# A nanobody against a bacterial STAS/SEC14 domain-containing protein

The nanobody covers a mostly helical surface of its target, a bacterial STAS/SEC14 domain-containing protein. One helix, with a mix of acidic, polar and hydrophobic side chains, supplies most of the site. A nearby strand, loops and further helical residues form the edges.

Target sequence: MTIHKLSFGEITILKPNLAEVIIGSHIEMDLQMVSEYHEFLLTHLDHPFNLLINKIHQYSYTFEAQQHLGTLPQINSMAVVAYNSVTENSTNSLIAIPRAMPWNIQLFKERKTALDWLESIAL

Starting nanobody (VHH): QVQLVESGGGLVQAGDSLRLSCAASGLTSNRYAMGWFRQAPGREREFVASIFVSNGYTYGTDSVKGRFAISRDNAKNTMYLQMNSLKPEDTAVYYCAARTISSPPLDYQYWGQGTQVTVSS

All structures and outcomes here come from computation, and none has been measured in an experiment. Numbering is sequential along each chain and follows no antibody scheme. Each trial mutates the best design so far, called the parent, and is compared with it.

## Loop positions in CDR3 and CDR2

Trial 1 changes CDR3 Pro105 to Leu. The starting design has no reliable docked position, so the proline has no contacts to assign. The variant ranks about level with the parent and is not kept. Leu105 lies against target Pro73, a contact that apparently adds little.

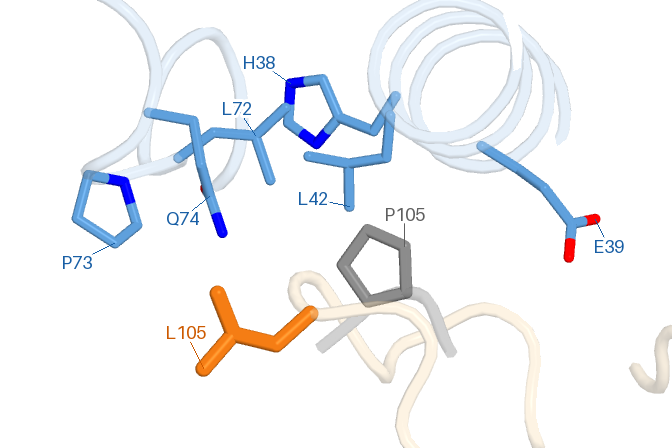
Pro105 to Leu, with the old side chain gray, the new one orange and target residues, including His38, Glu39, Leu42 and Pro73, blue. Here and below, any dashes link polar atoms that lie close in one sampled model; the description keeps to bonds found in a majority of the models.

Trial 2 changes CDR2 Ser54, likewise without assignable contacts, to Arg. This design ranks far higher and becomes the parent. Arg54 forms a salt bridge with target Asp30, and it both hydrogen-bonds to and rests against target Gln32. A long, positive side chain probably anchors the loop by reaching a carboxylate that serine cannot.

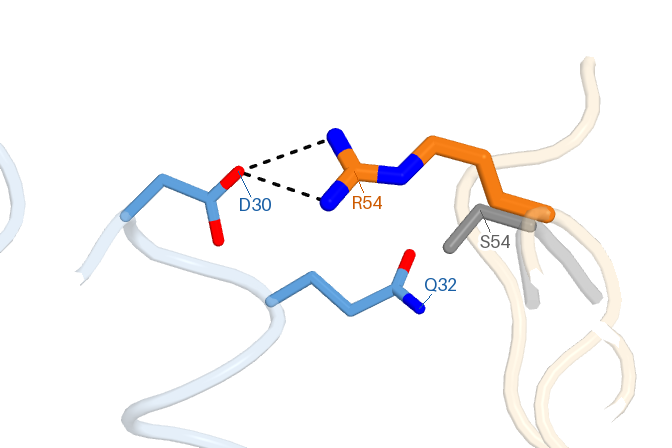
Ser54 to Arg, with target Asp30 and Gln32.

## Along the main helix

Trial 3 combines Phe52 to Asp in CDR2 with Leu106 to Phe in CDR3. In the parent, Phe52 lies over target Gln32, Ser35 and Glu36, while Leu106 meets target Glu39, Leu42 and Thr43. The pair scores far below the parent and is dropped. The variant cannot be placed reliably. A new negative charge near target Glu36 or crowding by the larger residue at 106 could be responsible.

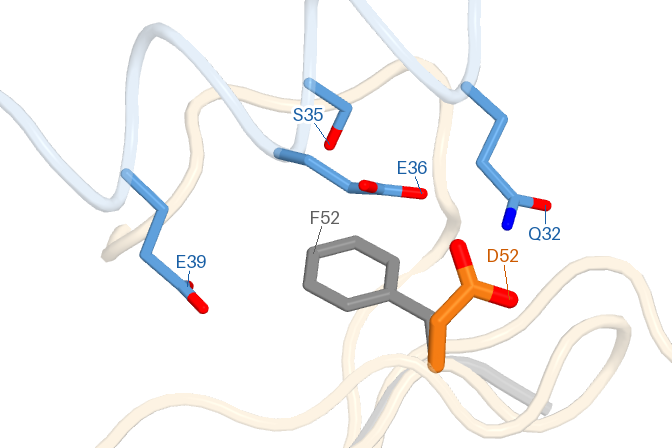
Phe52 to Asp, laid onto the parent's pose, with target Gln32, Ser35, Glu36 and Glu39.

Trial 4 changes CDR3 Tyr108 to Leu. The tyrosine leans on target Glu39 and hydrogen-bonds to it. The mutant is far inferior by the score, so Tyr108 stays. No dependable complex emerges, plausibly because leucine is shorter and has no hydroxyl to offer the carboxylate.

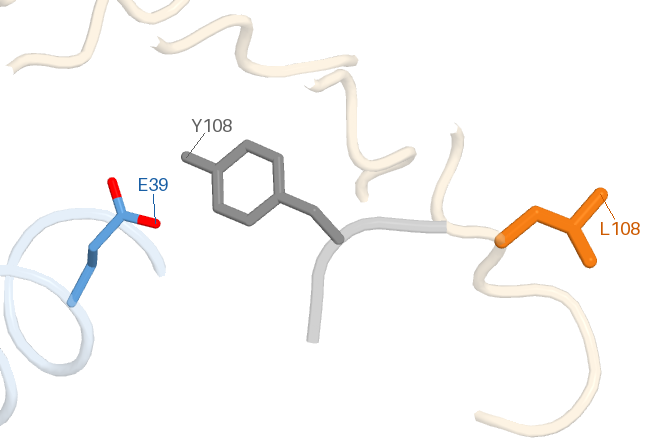
Tyr108 to Leu, overlaid on the parent's pose, with target Glu39.

Trial 5 changes CDR3 Ile101 to Leu. The isoleucine touches target Leu31 and Gln32, and it makes a backbone hydrogen bond with target Ser35. The variant ranks far lower and is discarded. Leu101 touches all three residues but lacks that bond. Elsewhere, binder Tyr59 gains contact with target Phe40, binder Gly60 loses its backbone hydrogen bond to target His44, and binder Tyr108 stops packing against target Glu39. Moving the side chain's branch point may unsettle the fit well beyond the mutated site.

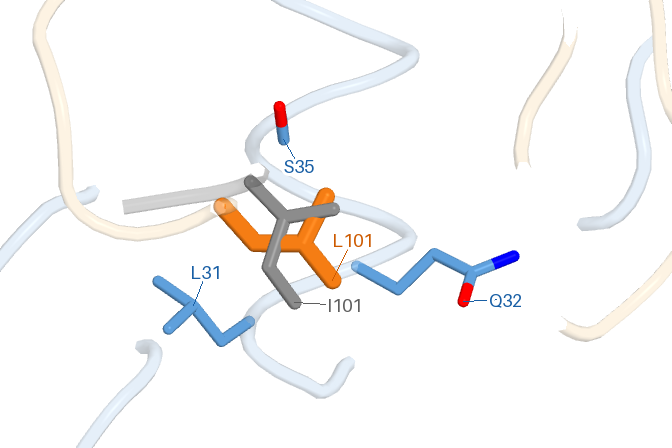
Ile101 to Leu, with target Leu31, Gln32 and Ser35.

Trial 6 pairs Arg54 to Thr with Arg99 to Ser. Arg54 engages target Asp30 and Gln32, while Arg99, in CDR3, hydrogen-bonds to target Ser35 and forms a salt bridge with target Glu39. The double mutant underperforms heavily in silico, and both arginines are retained. Its docking is uncertain. Losing positive charge opposite an acidic surface is the likely cause, although neither mutation is tested alone.

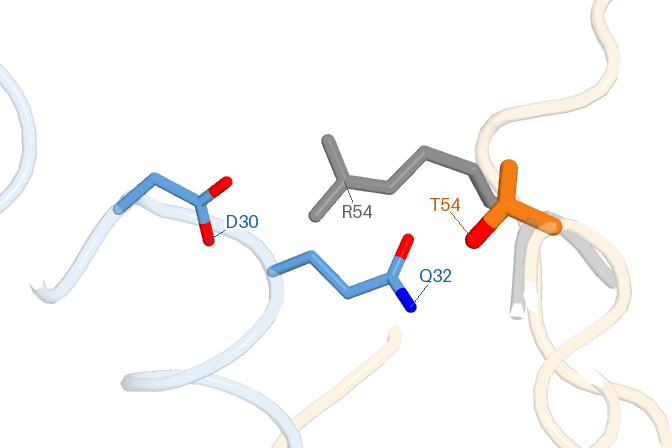
Arg54 to Thr, laid onto the parent's pose, with target Asp30 and Gln32.

## The helix flanks and the neighbouring strand

Trial 7 makes two CDR2 mutations, Ser50 to His and Tyr59 to Ala. Ser50 hydrogen-bonds to target Glu39. Tyr59 touches target Leu6 and Glu36 and hydrogen-bonds to the latter. The result ranks far below the parent and is set aside. The model finds no convincing placement. Histidine may be too bulky for the serine's space, alanine may leave a gap, or both.

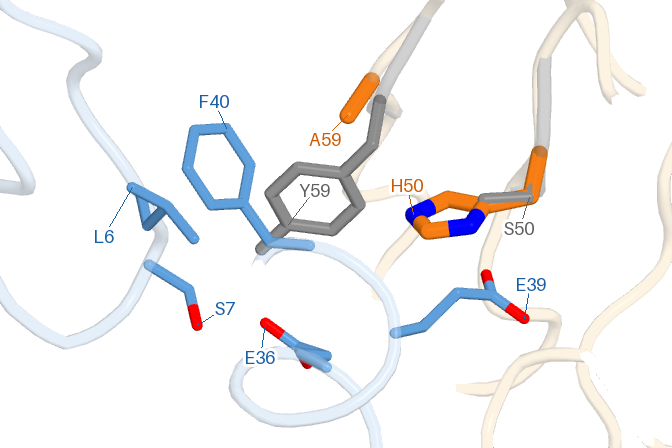
Tyr59 to Ala and Ser50 to His, overlaid on the parent's pose, with target Leu6, Glu36, Glu39 and Phe40.

Trial 8 combines Tyr57 to His in CDR2 with Pro105 to Ala in CDR3. Tyr57 rests on target Leu6 and Ser7, and Pro105 on target His38, Glu39, Leu42 and Leu72. The variant outperforms the parent in silico, and both mutations are carried forward.

His57 contacts target Glu36 and hydrogen-bonds to it, while Ala105 keeps only target His38 and Glu39. Binder Tyr59 picks up target Phe40, and binder Arg54 loses its hydrogen bond to target Gln32. Smaller side chains may let the loops settle better on the helix, but the gain cannot be assigned to either mutation.

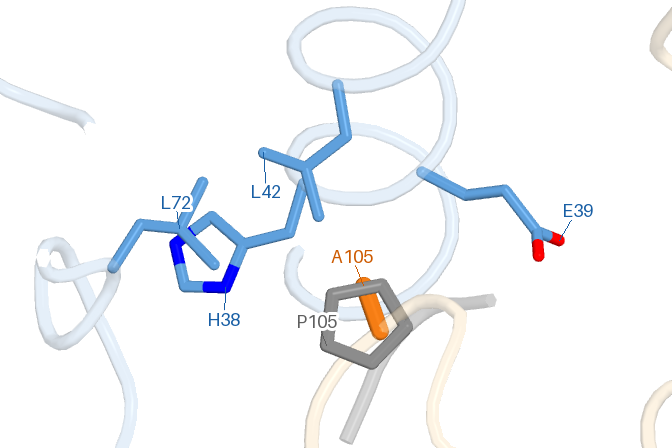
Pro105 to Ala, with target His38, Glu39, Leu42 and Leu72.

Trial 9 changes Tyr59 to Ile. The tyrosine now touches target Leu6, Glu36 and Phe40 and still hydrogen-bonds to that glutamate. The mutant scores above the parent and replaces it. Ile59 sits farther along the helix, against target Glu39, Phe40 and Thr43. Binder Asp62 gains a hydrogen bond to target His44, binder His57 trades its bond to target Glu36 for contact with target Leu6, and binder Leu106 leaves target Thr43. A compact hydrophobic group seems to suit this patch well enough to offset the lost bonds.

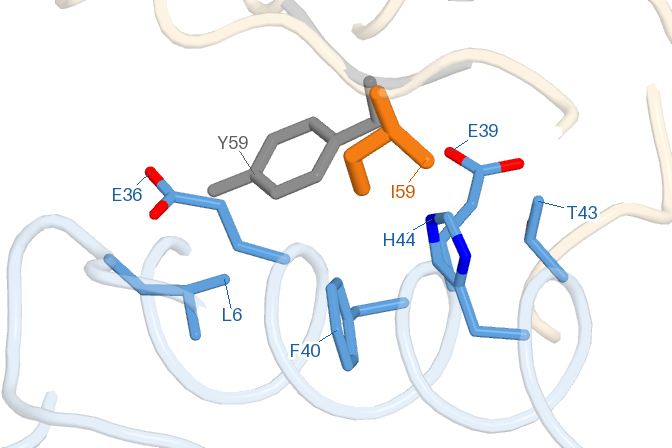
Tyr59 to Ile, with target Leu6, Glu36, Glu39, Phe40 and Thr43.

## CDR2 across the helix face

Trial 10 pairs Phe52 to Gly with Ile59 to Asp. Phe52 covers target Gln32, Ser35 and Glu36, and Ile59 covers target Glu39, Phe40 and Thr43. By the score the variant is far inferior, and the parent stands. No well-defined complex is predicted. Removing the ring and placing an acid near target Glu39 could each contribute.

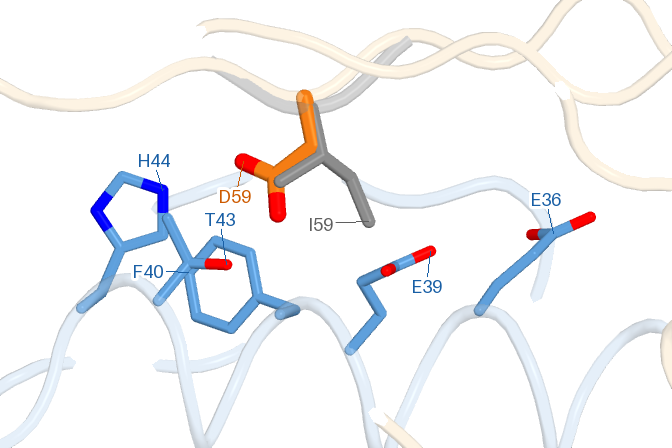
Ile59 to Asp, laid onto the parent's pose, with target Glu36, Glu39, Phe40 and Thr43.

Trial 11 makes Phe52 to Asp alone, replacing the ring that spans target Gln32, Ser35 and Glu36. It ranks far lower and is not kept. The nanobody shifts, and Asp52 touches only target Gln32. Binder Asn55 loses its hydrogen bonds to target Gln32 and Glu36, and binder His57 comes off target Leu6. This mutation is therefore damaging even without its partner from trial 3, probably through lost packing and perhaps charge repulsion.

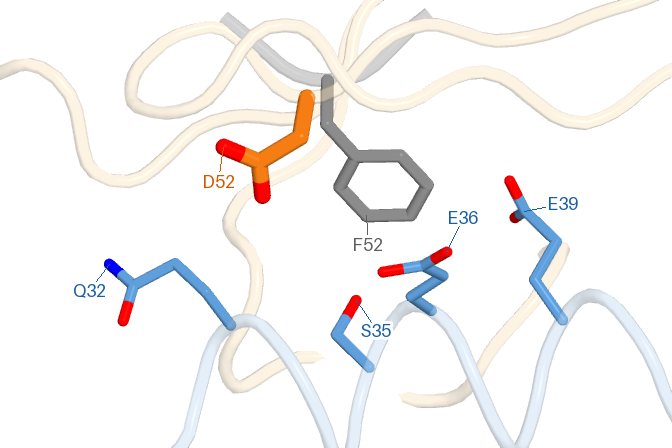
Phe52 to Asp, with target Gln32, Ser35, Glu36 and Glu39.

Trial 12 combines Ile59 to Tyr with Ala105 to Pro, restoring two starting residues. Ile59 contacts target Glu39, Phe40 and Thr43, and Ala105 contacts target His38 and Glu39. The combination scores far below the parent and is dropped.

Tyr59 returns to target Leu6 and Glu36, hydrogen bond included, and Pro105 adds target Leu42 and Leu72. Binder Arg54, His57 and Leu106 gain interactions with target Gln32, Ser7 and Thr43, respectively, while binder Asp62 loses its bond to target His44. Added contacts evidently do not guarantee a better design. Trial 9 suggests that losing Ile59 explains at least part of the drop.

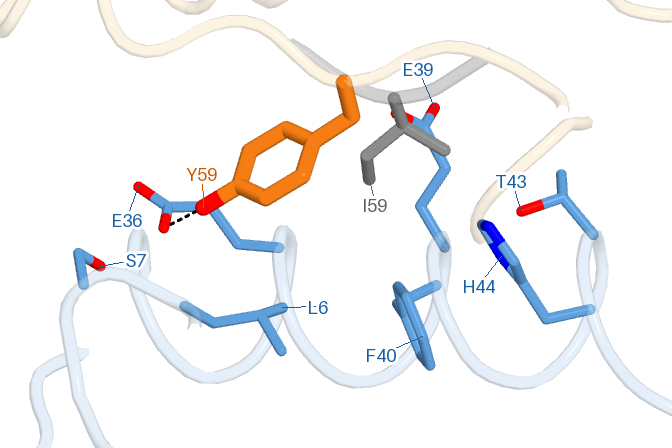
Ile59 to Tyr, with target Leu6, Glu36, Glu39, Phe40, Thr43 and His44.

Trial 13 changes Phe52 to Asn, again opposite target Gln32, Ser35 and Glu36. The mutant underperforms by a wide margin in silico, so Phe52 remains. It has no trustworthy docked position. Because asparagine is neutral and about the size of aspartate, loss of the ring explains the results at this position better than charge alone.

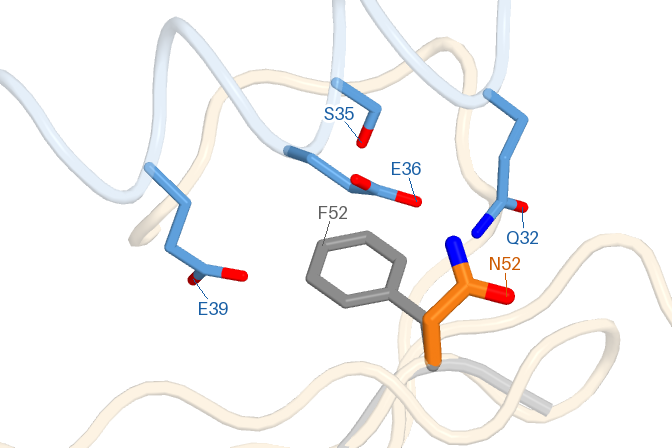
Phe52 to Asn, overlaid on the parent's pose, with target Gln32, Ser35, Glu36 and Glu39.

## Contacts beside the main helix

Trial 14 changes CDR1 Arg31, which forms a salt bridge with target Glu64, to Asn. The ranking is essentially unchanged, and the parent is kept. Asn31 makes no consistent contact with the target. The salt bridge seems to contribute little, as is common for ion pairs exposed to water.

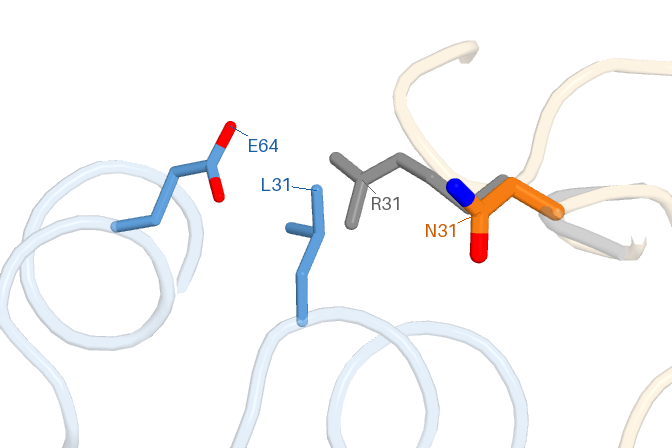
Arg31 to Asn, with target Leu31 and Glu64.

Trial 15 changes His57 to Phe, where the histidine lies against target Leu6 and Glu36. The variant scores on a par with the parent, so His57 stays. Phe57 touches the same residues, although binder Asp62 loses its hydrogen bond to target His44. In this parent, the position appears to accept either ring regardless of polarity.

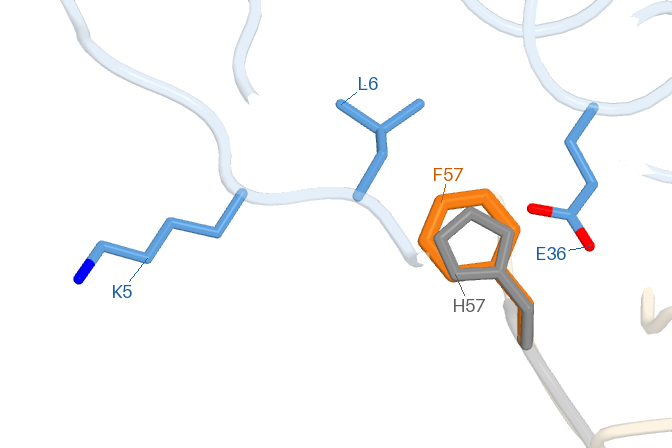
His57 to Phe, with target Lys5, Leu6 and Glu36.

## The whole interface

The best design is the one from trial 9, carrying Ser54 to Arg, Tyr57 to His, Tyr59 to Ile and Pro105 to Ala. It ranks far higher than the start and has a confidently predicted interface.

Final sequence: QVQLVESGGGLVQAGDSLRLSCAASGLTSNRYAMGWFRQAPGREREFVASIFVRNGHTIGTDSVKGRFAISRDNAKNTMYLQMNSLKPEDTAVYYCAARTISSPALDYQYWGQGTQVTVSS

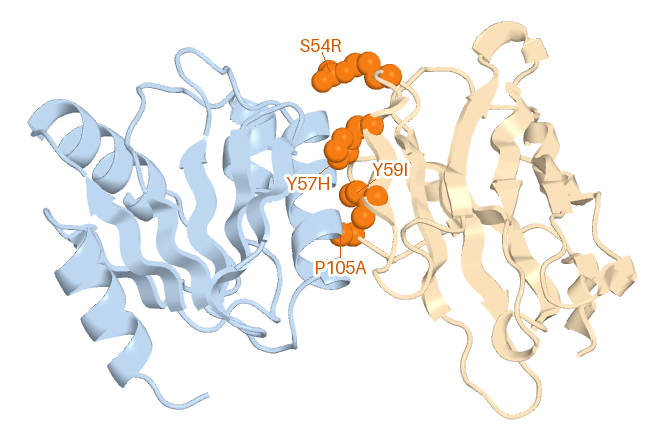
The final complex, with the target pale blue, the binder pale orange and side chains that differ from the start as orange spheres.

The predictions favor a binder that packs closely along the target's helix and meets its acidic residues with positive charges and hydrogen-bond donors. In CDR2, that means an aromatic ring at 52, arginine at 54 to reach target Asp30, and a compact hydrophobic residue, isoleucine, at 59. In CDR3, they favor isoleucine at 101 and tyrosine at 108, which bonds to target Glu39.

Binder Ser50, Arg99 and Leu106 also converge on that glutamate, though the case for keeping them rests on paired mutations. Binder His57 and Ala105 are favored as a pair, and there is room for Phe at 57 or Asn at 31. The predictions disfavor small polar or acidic replacements for Phe52, leucine at 101 or 108, and removing the arginines at 54 and 99 together.